# Editing a minibinder against the YlxP-like protein

Target, the YlxP-like protein from Persephonella hydrogeniphila: MIIGSIIFDFHIPYSNSLKEKRMVVRSVKEKLKSKFNVSVSEVGNQDLWQSAQIAVVTVAPDQKQVEKVMQNVINFVEANFPELHINIYKELI

Starting binder: MKKAIIAIYKLAEEALKREEKNLKEQAKKAEGKEKKKIKKELKAAKKLLKKLVEFLEEQEKEENS

Co-folded model of the target and the binder:
Amino acid sequence: MIIGSIIFDFHIPYSNSLKEKRMVVRSVKEKLKSKFNVSVSEVGNQDLWQSAQIAVVTVAPDQKQVEKVMQNVINFVEANFPELHINIYKELI
Amino acid sequence: MKKAIIAIYKLAEEALKREEKNLKEQAKKAEGKEKKKIKKELKAAKKLLKKLVEFLEEQEKEENS
């Protein structure tokens, strides 16, 4: 049993309020939960208007399956949120 | 950095609890070798969940001391 985590550092250049940023974060979280069996939460930059740090966690029986899910999550975020500037940090726990 | 790590481990706890529940349901429907495989995965999930809970409890103690 392997745990994989991704930290997305999002920059949202068009956001002009905490409310606008939180709507983007909510959209990311809901779409990921809808598409993947993952746990998702904002874990940093909660008070920033144009930045969000979101963690995505998945569990699978082995490293290959975990890595496949993590890559699919990354590809999905890049495809569905092309307007976001993203830095990605991956780790197995 | 430490706060982010704790948040990630709390998400891992949530994910493992959900997987434990899913594996229990799968084991009820499975037979033979498949059931044995699912029960092995369930045991691994429970063991890993225990380790995560112990880690989180230690981090809570360090914050409060």
């Amino acid at each position: 049993m392997i745990i994989g985590s991704i930290i997305f550092d999002f920059h949202i250049p068009y956001s002009n309020s905490l409310k606008e940023k939180r709507m983007v974060v909510r959209s990311v979280k809901e779409k990921l939960k809808s598409k993947f069996n993952v746990s998702v939460s904002e874990v940093g930059n909660q008070d920033l208007w144009q930045s969000a740090q979101i963690a995505v966690v998945t569990v699978a029986p082995d490293q290959k399956q975990v890595e496949k899910v993590m890559q699919n999550v990354i590809n999905f975020v890049e495809a569905n949120f092309p307007e976001l500037h993203i830095n990605i940090y991956k780790e197995l726990i | 950095m430490k706060k982010a790590i704790i948040a990630i481990y709390k998400l891992a706890e949530e994910a493992l609890k959900r997987e434990e529940k899913n594996l229990k349901e799968q084991a009820k429907k499975a037979e033979g070798k498949e059931k044995k495989k699912i029960k092995k995965e369930l045991k691994a999930a429970k063991k890993l969940l225990k380790k995560l809970v112990e880690f989180l409890e230690e981090q809570e103690k360090e914050e409060n001391s």

Every structure and outcome here is a computed prediction, with no binding measurements behind it.

## The target's N-terminus and the binder's first helix

Problem: What does p.Ala44Ser do in the binder's helix 2?

Solution: The predicted effect is neutral. Ala44 only grazes target Met1, while serine's hydroxyl forms a hydrogen bond to that residue's backbone. The bond brings no evident net benefit, and the starting design remains the running best.

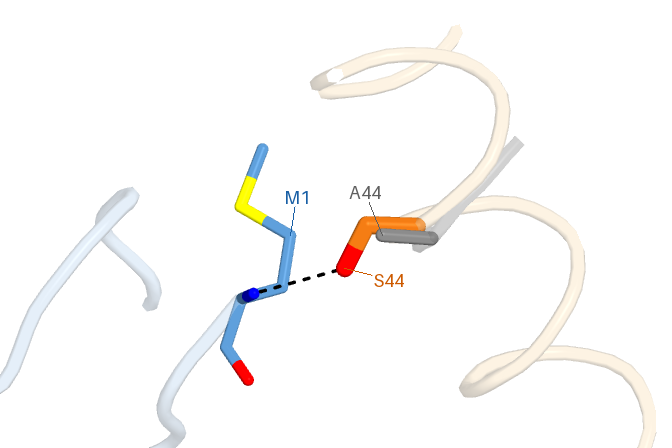
The edit p.Ala44Ser beside target Met1, with the old side chain gray, the new one orange and the target blue. Only one of the repeated predictions is pictured each time, with dashes for its possible hydrogen bonds; only those that persist from model to model count as bonds in the text.

Problem: How does a candidate with p.Arg18Gln in helix 1 and p.Ala44Tyr in helix 2 fare?

Solution: It is far less likely to bind, by the model, and cannot be placed reliably. Arg18 hydrogen-bonds to target Asn37, Ser39 and the Val38 backbone. The shorter glutamine may miss these partners, or tyrosine may crowd target Met1.

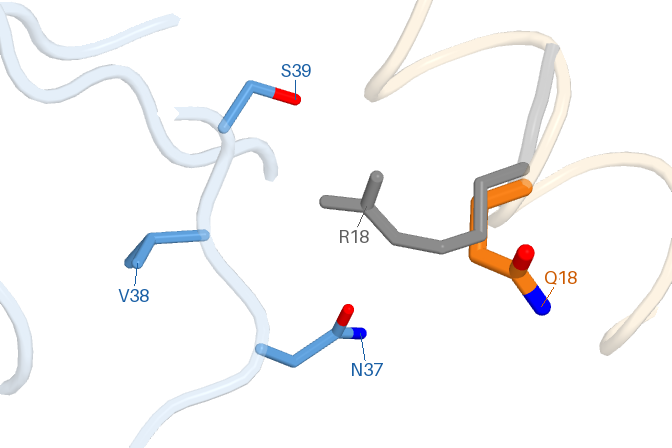
The edit p.Arg18Gln, overlaid on the earlier pose, near target Asn37, Val38 and Ser39.

Problem: What follows from p.Ala4Thr, early in helix 1?

Solution: The modelled interface improves, and this candidate becomes the running best. Ala4 hardly reaches target Gln53, whereas threonine rests against target Val43. Its small, branched side chain probably fills space that alanine leaves open.

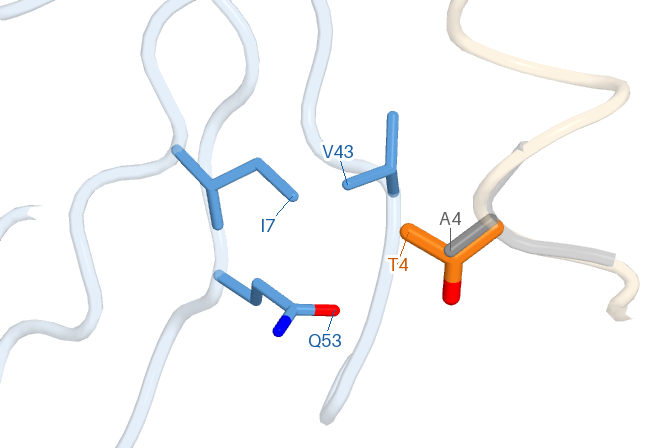
The edit p.Ala4Thr with target Ile7, Val43 and Gln53.

Problem: What happens when p.Leu23Asn in helix 1 accompanies p.Ala44Ser?

Solution: The predicted effect is negative, so neither is kept. Ser44 again bonds to the backbone of target Met1, which binder residue 23 only brushes before and after. The contacts do not explain the decline, though asparagine generally suits helices less well than leucine.

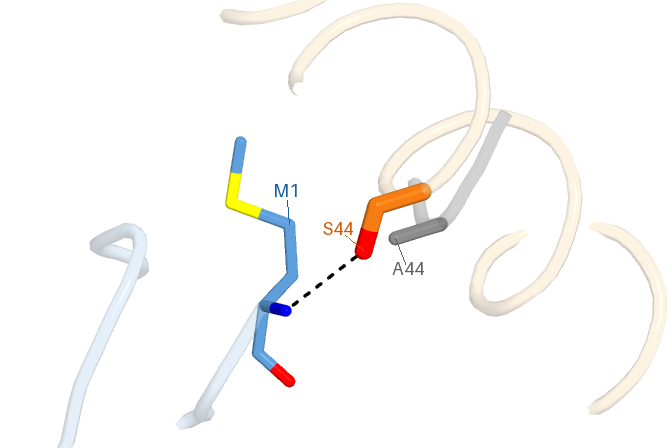
The edit p.Ala44Ser next to target Met1.

Problem: What comes of p.Glu19Ala with p.Leu23Thr, both in helix 1?

Solution: The modelled interface deteriorates, and the running best stands. Glu19 lies against target Val59, which alanine scarcely reaches, while residue 23 stays marginal to target Met1. Binder Leu16 also loses its packing with Val59, and Arg18 its bond to the target's Val38 backbone. Either edit could underlie this loosening.

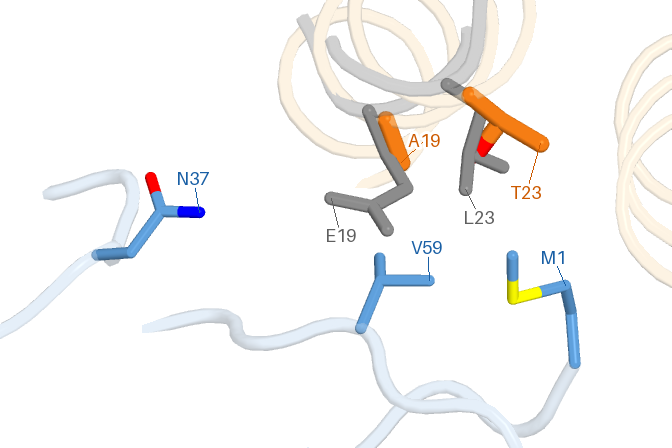
The edits p.Glu19Ala and p.Leu23Thr with target Met1, Asn37 and Val59.

## Around target Ser39 and Met1

Problem: How does p.Ala15Gln in helix 1 perform with p.Lys37Arg and p.Leu48Thr in helix 2?

Solution: The modelled interface holds about level, and nothing is carried forward. Where Ala15 skims the surface, glutamine hydrogen-bonds to target Asn37 and Ser39, backbones included, and nestles against Val38, Thr58 and Val59. Thr48 retains leucine's contacts with target Met1 and Ile3, binder Leu16 gains Met1, and binder residue 37 has no lasting contact. A gain at one position might mask a cost at another.

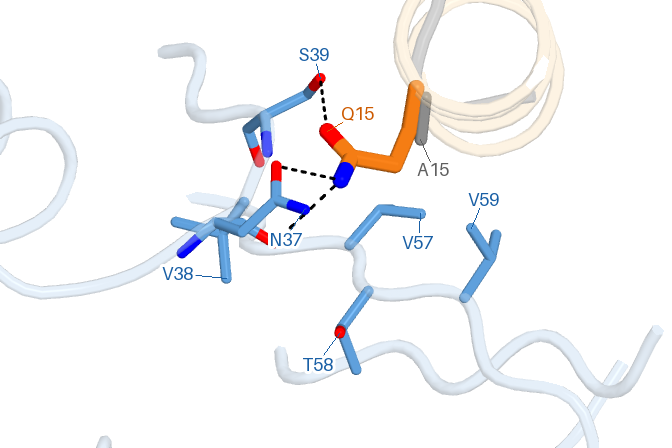
The edit p.Ala15Gln among target Asn37 to Ser39 and Val57 to Val59.

Problem: What do p.Ile8Met, p.Glu14Ser and p.Arg18Tyr do together in helix 1?

Solution: The predicted effect is strongly negative, with no dependable bound arrangement. In the running best, Ile8 meets target Ile7, while Glu14 and Arg18 both hydrogen-bond to target Ser39. Replacing those long, charged side chains may dismantle the polar contacts, although methionine could also contribute.

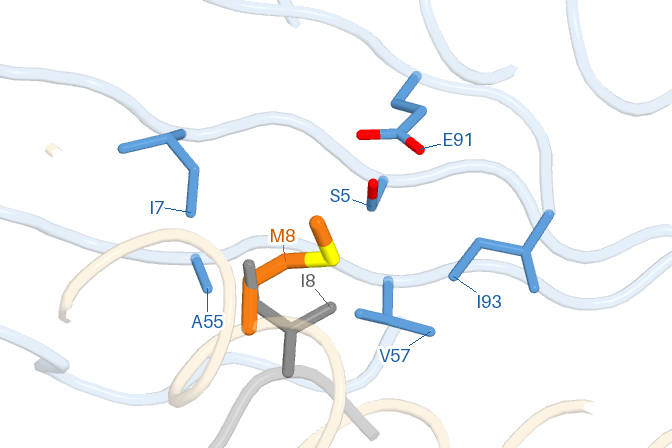
The edit p.Ile8Met with target residues including Ile7, Ala55, Val57 and Ile93.

Problem: What if p.Ala15Gln is paired with p.Leu52Val in helix 2?

Solution: This candidate is more likely to bind, by the model, and both edits join the running best. Gln15 again bonds to target Asn37 and Ser39 and fits against Val38, Thr58 and Val59, though binder Arg18 gives up its bond to Ser39. Residue 52 only grazes target Ile3 in either form. Glutamine's amide suits these polar partners, but its share of the gain is not isolated.

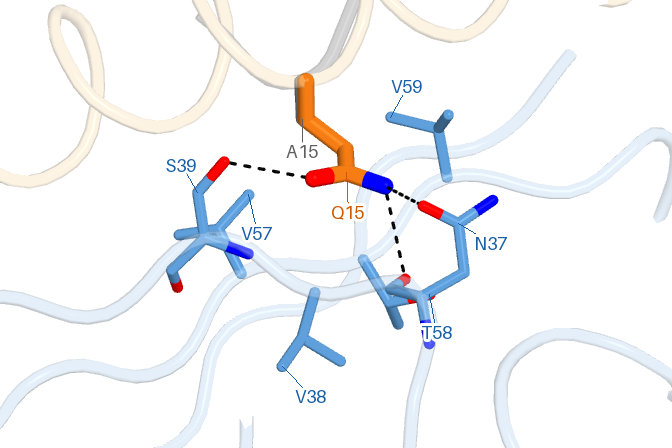
The edit p.Ala15Gln facing target Asn37 to Ser39 and Val57 to Val59.

Problem: What does p.Ala44Ser do alone on this running best?

Solution: The modelled interface deteriorates sharply, and alanine stays. Its faint touch on target Met1 gives way to a binder with no trustworthy placement. The contacts offer no explanation, but the contrast with the starting design suggests that an edit's effect can depend on the surrounding sequence.

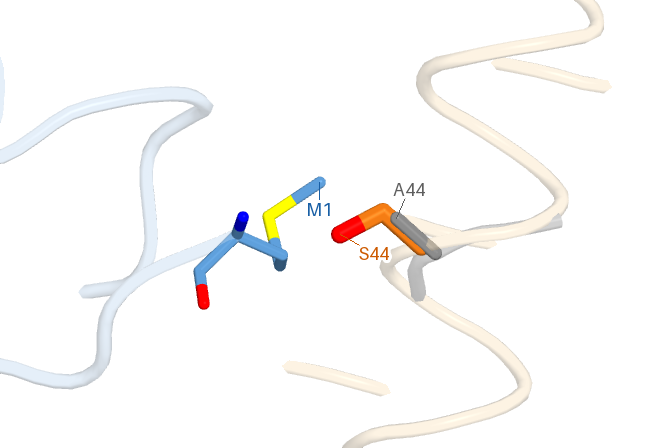
The edit p.Ala44Ser, laid onto the earlier pose, beside target Met1.

Problem: How does p.Gln15Ile fare with p.Leu48Met?

Solution: By the model, the candidate is much less likely to bind. Isoleucine covers much the same target patch but cannot make glutamine's hydrogen bonds to Asn37 and Ser39. Met48 still meets target Met1 and Ile3, and binder Glu14 gains a bond to Ser39. Covering polar groups without satisfying them is a plausible cost, though methionine may share responsibility.

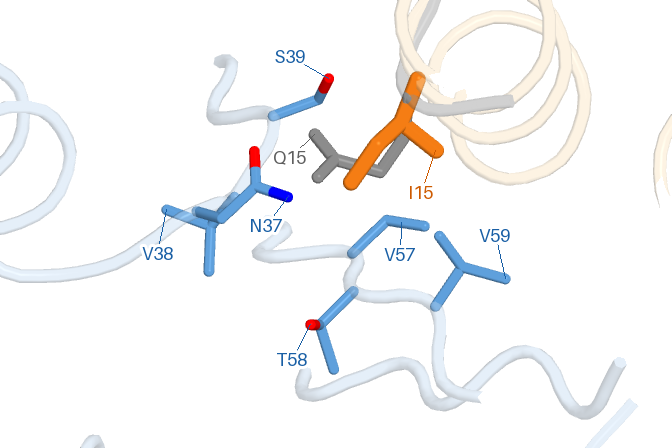
The edit p.Gln15Ile with target Asn37 to Ser39 and Val57 to Val59.

## Helix 1 along the target's strands

Problem: What results from p.Tyr9Val with p.Arg18Asn?

Solution: The predicted effect is large and negative. Tyr9 leans on target Ile93 and Arg18 bonds to the target's Val38 backbone, but neither replacement holds a contact. Binder Gln15 also shifts its packing from target Thr58 to Ser39. The new side chains may simply be too short.

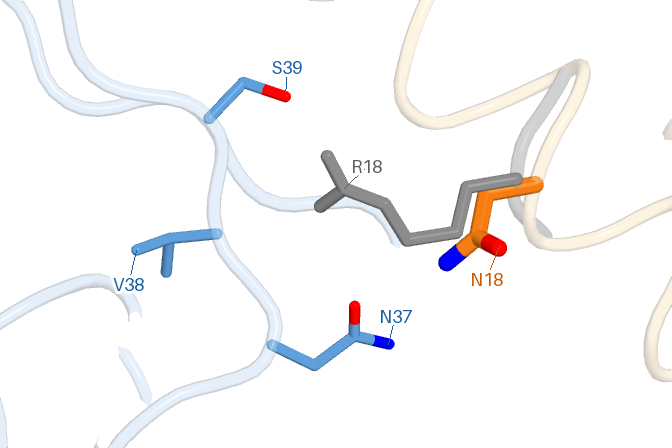
The edit p.Arg18Asn near target Asn37, Val38 and Ser39.

Problem: What do p.Leu11Ile and p.Leu16Asn do alongside p.Leu48Ala and p.Val52Pro?

Solution: The modelled interface deteriorates severely, leaving no credible docking. Leu11 normally sits on target Ser39, Val40, Ser41, Ala55 and Val57, Leu16 on Val59, and Leu48 on Met1 and Ile3. The edits reshape or remove much of this nonpolar packing, and proline may break helix 2, so no single cause stands out.

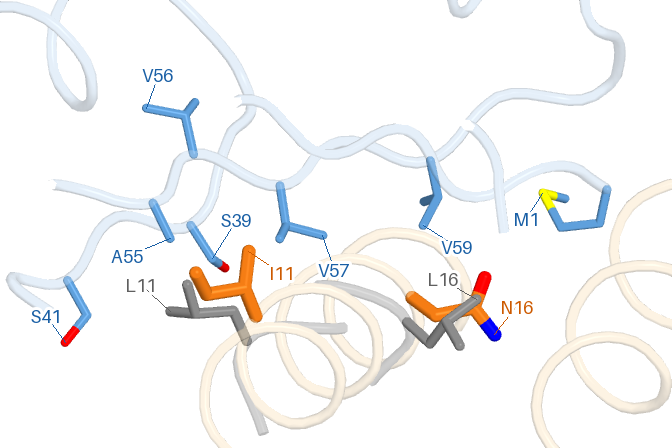
The edits p.Leu11Ile and p.Leu16Asn, overlaid on the earlier pose, near target residues including Ser39, Ser41, Val57 and Val59.

Problem: How does a candidate carrying p.Ile8Arg, p.Leu11Val, p.Ala12Gln and p.Glu41Thr compare?

Solution: It is far less likely to bind, by the model, and its position on the target is uncertain. Ile8 and Ala12 face target Ile7 and Ile3, nonpolar partners that probably suit arginine and glutamine poorly. Valine also shortens the well-surrounded Leu11, and threonine may disturb the contact of Glu41 with target Pro61.

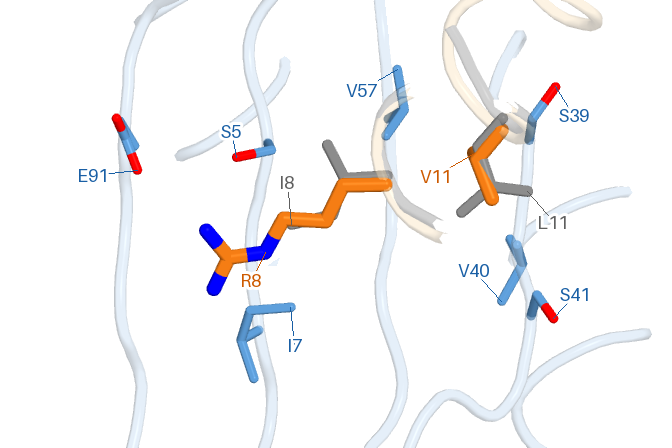
The edits p.Ile8Arg and p.Leu11Val, laid onto the earlier pose, near target residues including Ile7, Ser39, Ser41 and Val57.

## The rim of the interface

Problem: What happens with p.Asn22Lys in helix 1 plus p.Lys37Arg and p.Ile38Ala in helix 2?

Solution: The predicted effect is positive, and all three enter the running best. Residue 22 just brushes target Asn37 before and after, and binder residues 37 and 38 make no lasting target contact. The contacts leave this gain unexplained.

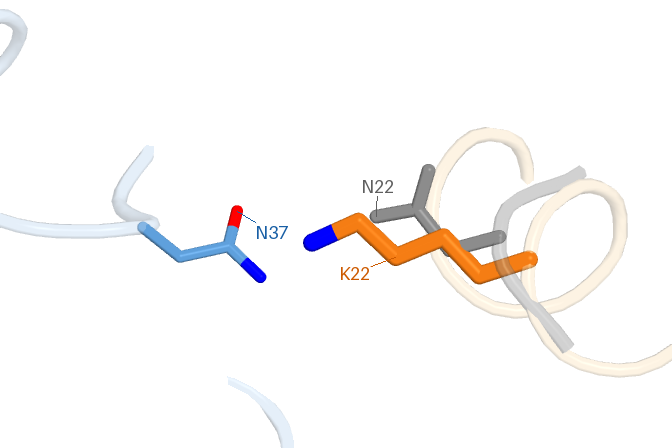
The edit p.Asn22Lys beside target Asn37.

Problem: What follows from p.Thr4Leu, p.Tyr9Ile and p.Lys22Gln along helix 1?

Solution: The modelled interface deteriorates greatly, and no reliable complex emerges. In the running best, Thr4 lightly touches target Ile7, Val43 and Gln53, Tyr9 rests on Ile93, and Lys22 grazes Asn37. Leucine may be too bulky, or isoleucine may lack tyrosine's reach, but the effects cannot be separated.

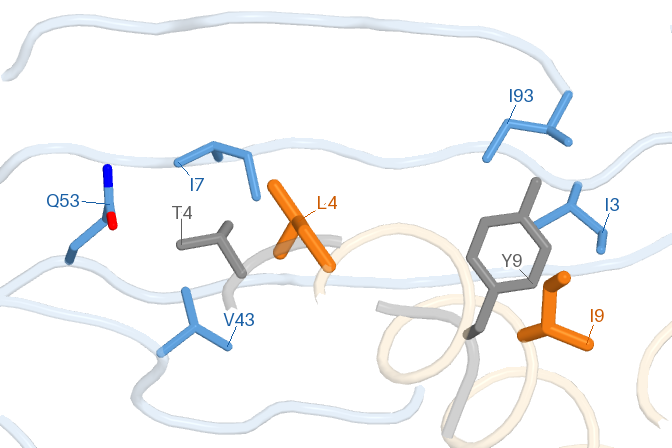
The edits p.Thr4Leu and p.Tyr9Ile with target Ile3, Ile7, Val43, Gln53 and Ile93.

Problem: What do p.Glu41Asp and p.Glu62Leu do in helix 2?

Solution: The candidate is about as likely to bind, by the model, and is not adopted. Aspartate preserves glutamate's charge and its contact with target Pro61, so the shorter side chain appears tolerable. Residue 62 has no regular target partner either way.

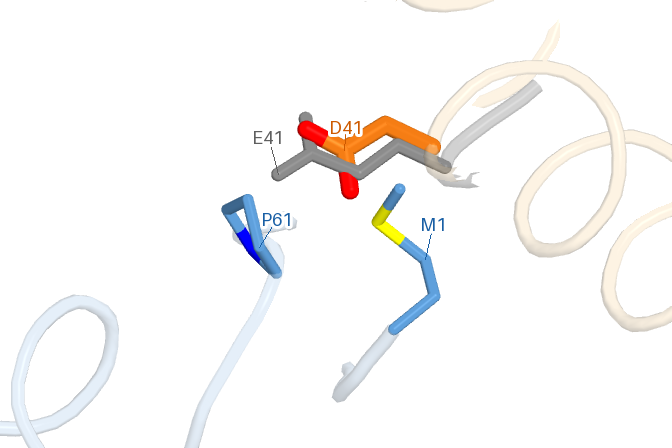
The edit p.Glu41Asp with target Met1 and Pro61.

Problem: How do p.Glu19Ala in helix 1, p.Glu31Gly in the loop, and p.Lys40Arg and p.Glu63Ala in helix 2 fare together?

Solution: The modelled interface improves, and all four are carried forward. Residue 19 loses a faint touch on target Asn37, and the others have no stable target contact. Binder Gln15 even loses its bonds to target Asn37 and the Ser39 backbone. Contacts do not account for the gain, which might reflect reduced negative charge or a more accommodating loop.

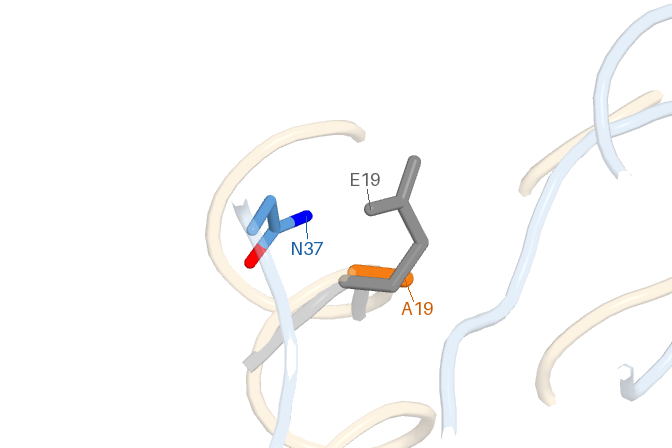
The edit p.Glu19Ala near target Asn37.

## The patches at target Met1 and Val59

Problem: What does p.Ala44Ser do when combined with p.Leu48Thr?

Solution: The predicted effect is roughly neutral, leaving the running best unchanged. Serine adds its bond to the backbone of target Met1, threonine keeps leucine's packing with Met1 and Ile3, and binder Leu16 picks up Met1. Additional contacts need not mean a better design.

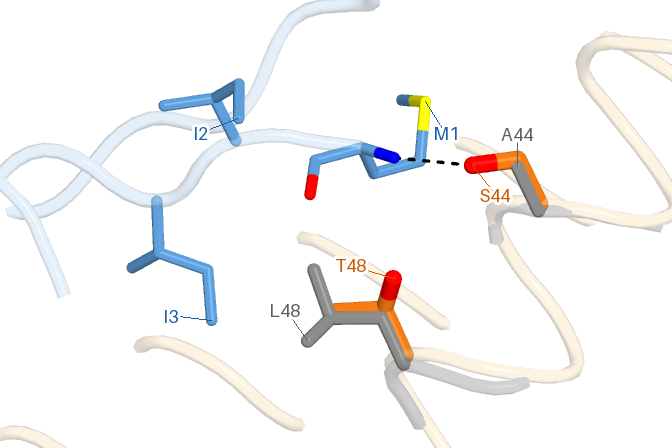
The edits p.Leu48Thr and p.Ala44Ser with target Met1, Ile2 and Ile3.

Problem: What does p.Gln15Arg do on its own?

Solution: The candidate is far less likely to bind, by the model, so glutamine stays. Arginine still bonds to target Ser39, adds a bond to the Val38 backbone, and trades packing with Thr58 for Asn37. Meanwhile, binder Arg18 loses its bond to target Asn37. A larger, positive side chain one helical turn from Arg18 may crowd or repel it.

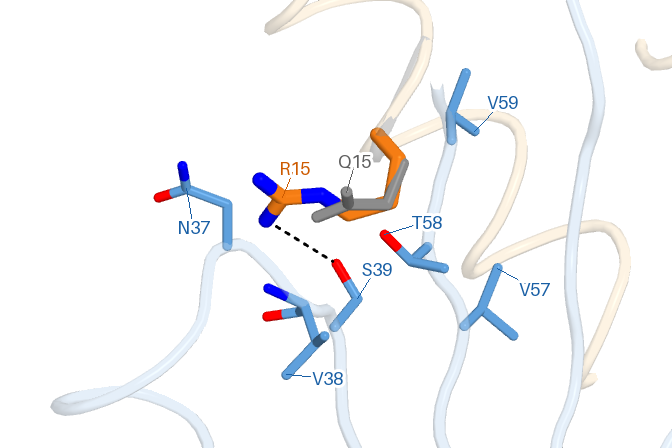
The edit p.Gln15Arg among target Asn37 to Ser39 and Val57 to Val59.

## The whole interface

The overall best design carries p.Ala4Thr, p.Ala15Gln, p.Glu19Ala, p.Asn22Lys, p.Glu31Gly, p.Lys37Arg, p.Ile38Ala, p.Lys40Arg, p.Leu52Val and p.Glu63Ala. By the model, it is far more likely to bind than the starting design, and its interface is predicted with confidence.

Its sequence: MKKTIIAIYKLAEEQLKRAEKKLKEQAKKAGGKEKKRAKRELKAAKKLLKKVVEFLEEQEKEANS

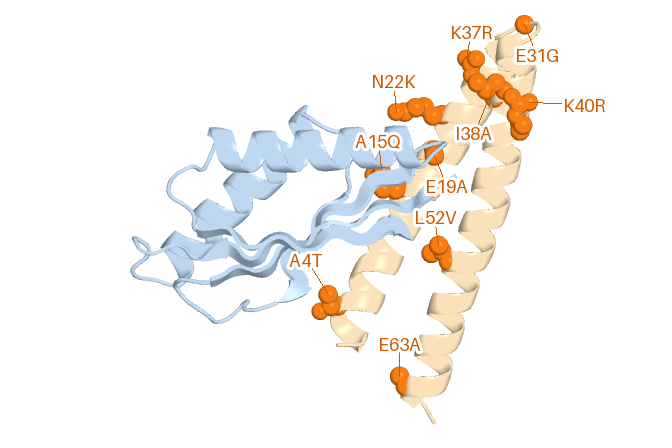
The final complex, with the target pale blue, the binder pale orange and side chains that differ from the start as orange spheres.

The predictions favor a largely nonpolar face of helix 1 across the target's strands. Binder Leu11 sits at the centre, with Ile8 on target Ile7, Tyr9 on Ile93 and Leu16 on Val59. Small side chains complete the face: Ala12 on target Ile3, and Ala7 and Thr4 on Val43. Threonine at position 4 is the only gain traced to a single edit.

Near target Asn37 to Ser39, they favor long, hydrogen-bonding side chains: binder Glu14, Gln15 and Arg18. Helix 2 adds Glu41 against target Pro61, Ala45 against Met1, and Leu48 against Met1 and Ile3, with Asp41 and Thr48 tolerated in the combinations tried.

The predictions argue against arginine at binder position 15 and show no benefit from serine at 44. With less certainty, since these edits come in groups, they also argue against isoleucine at 15, proline within helix 2, polar replacements at 12 and 16, and replacing Ile8, Tyr9, Leu11, Arg18 or Leu23.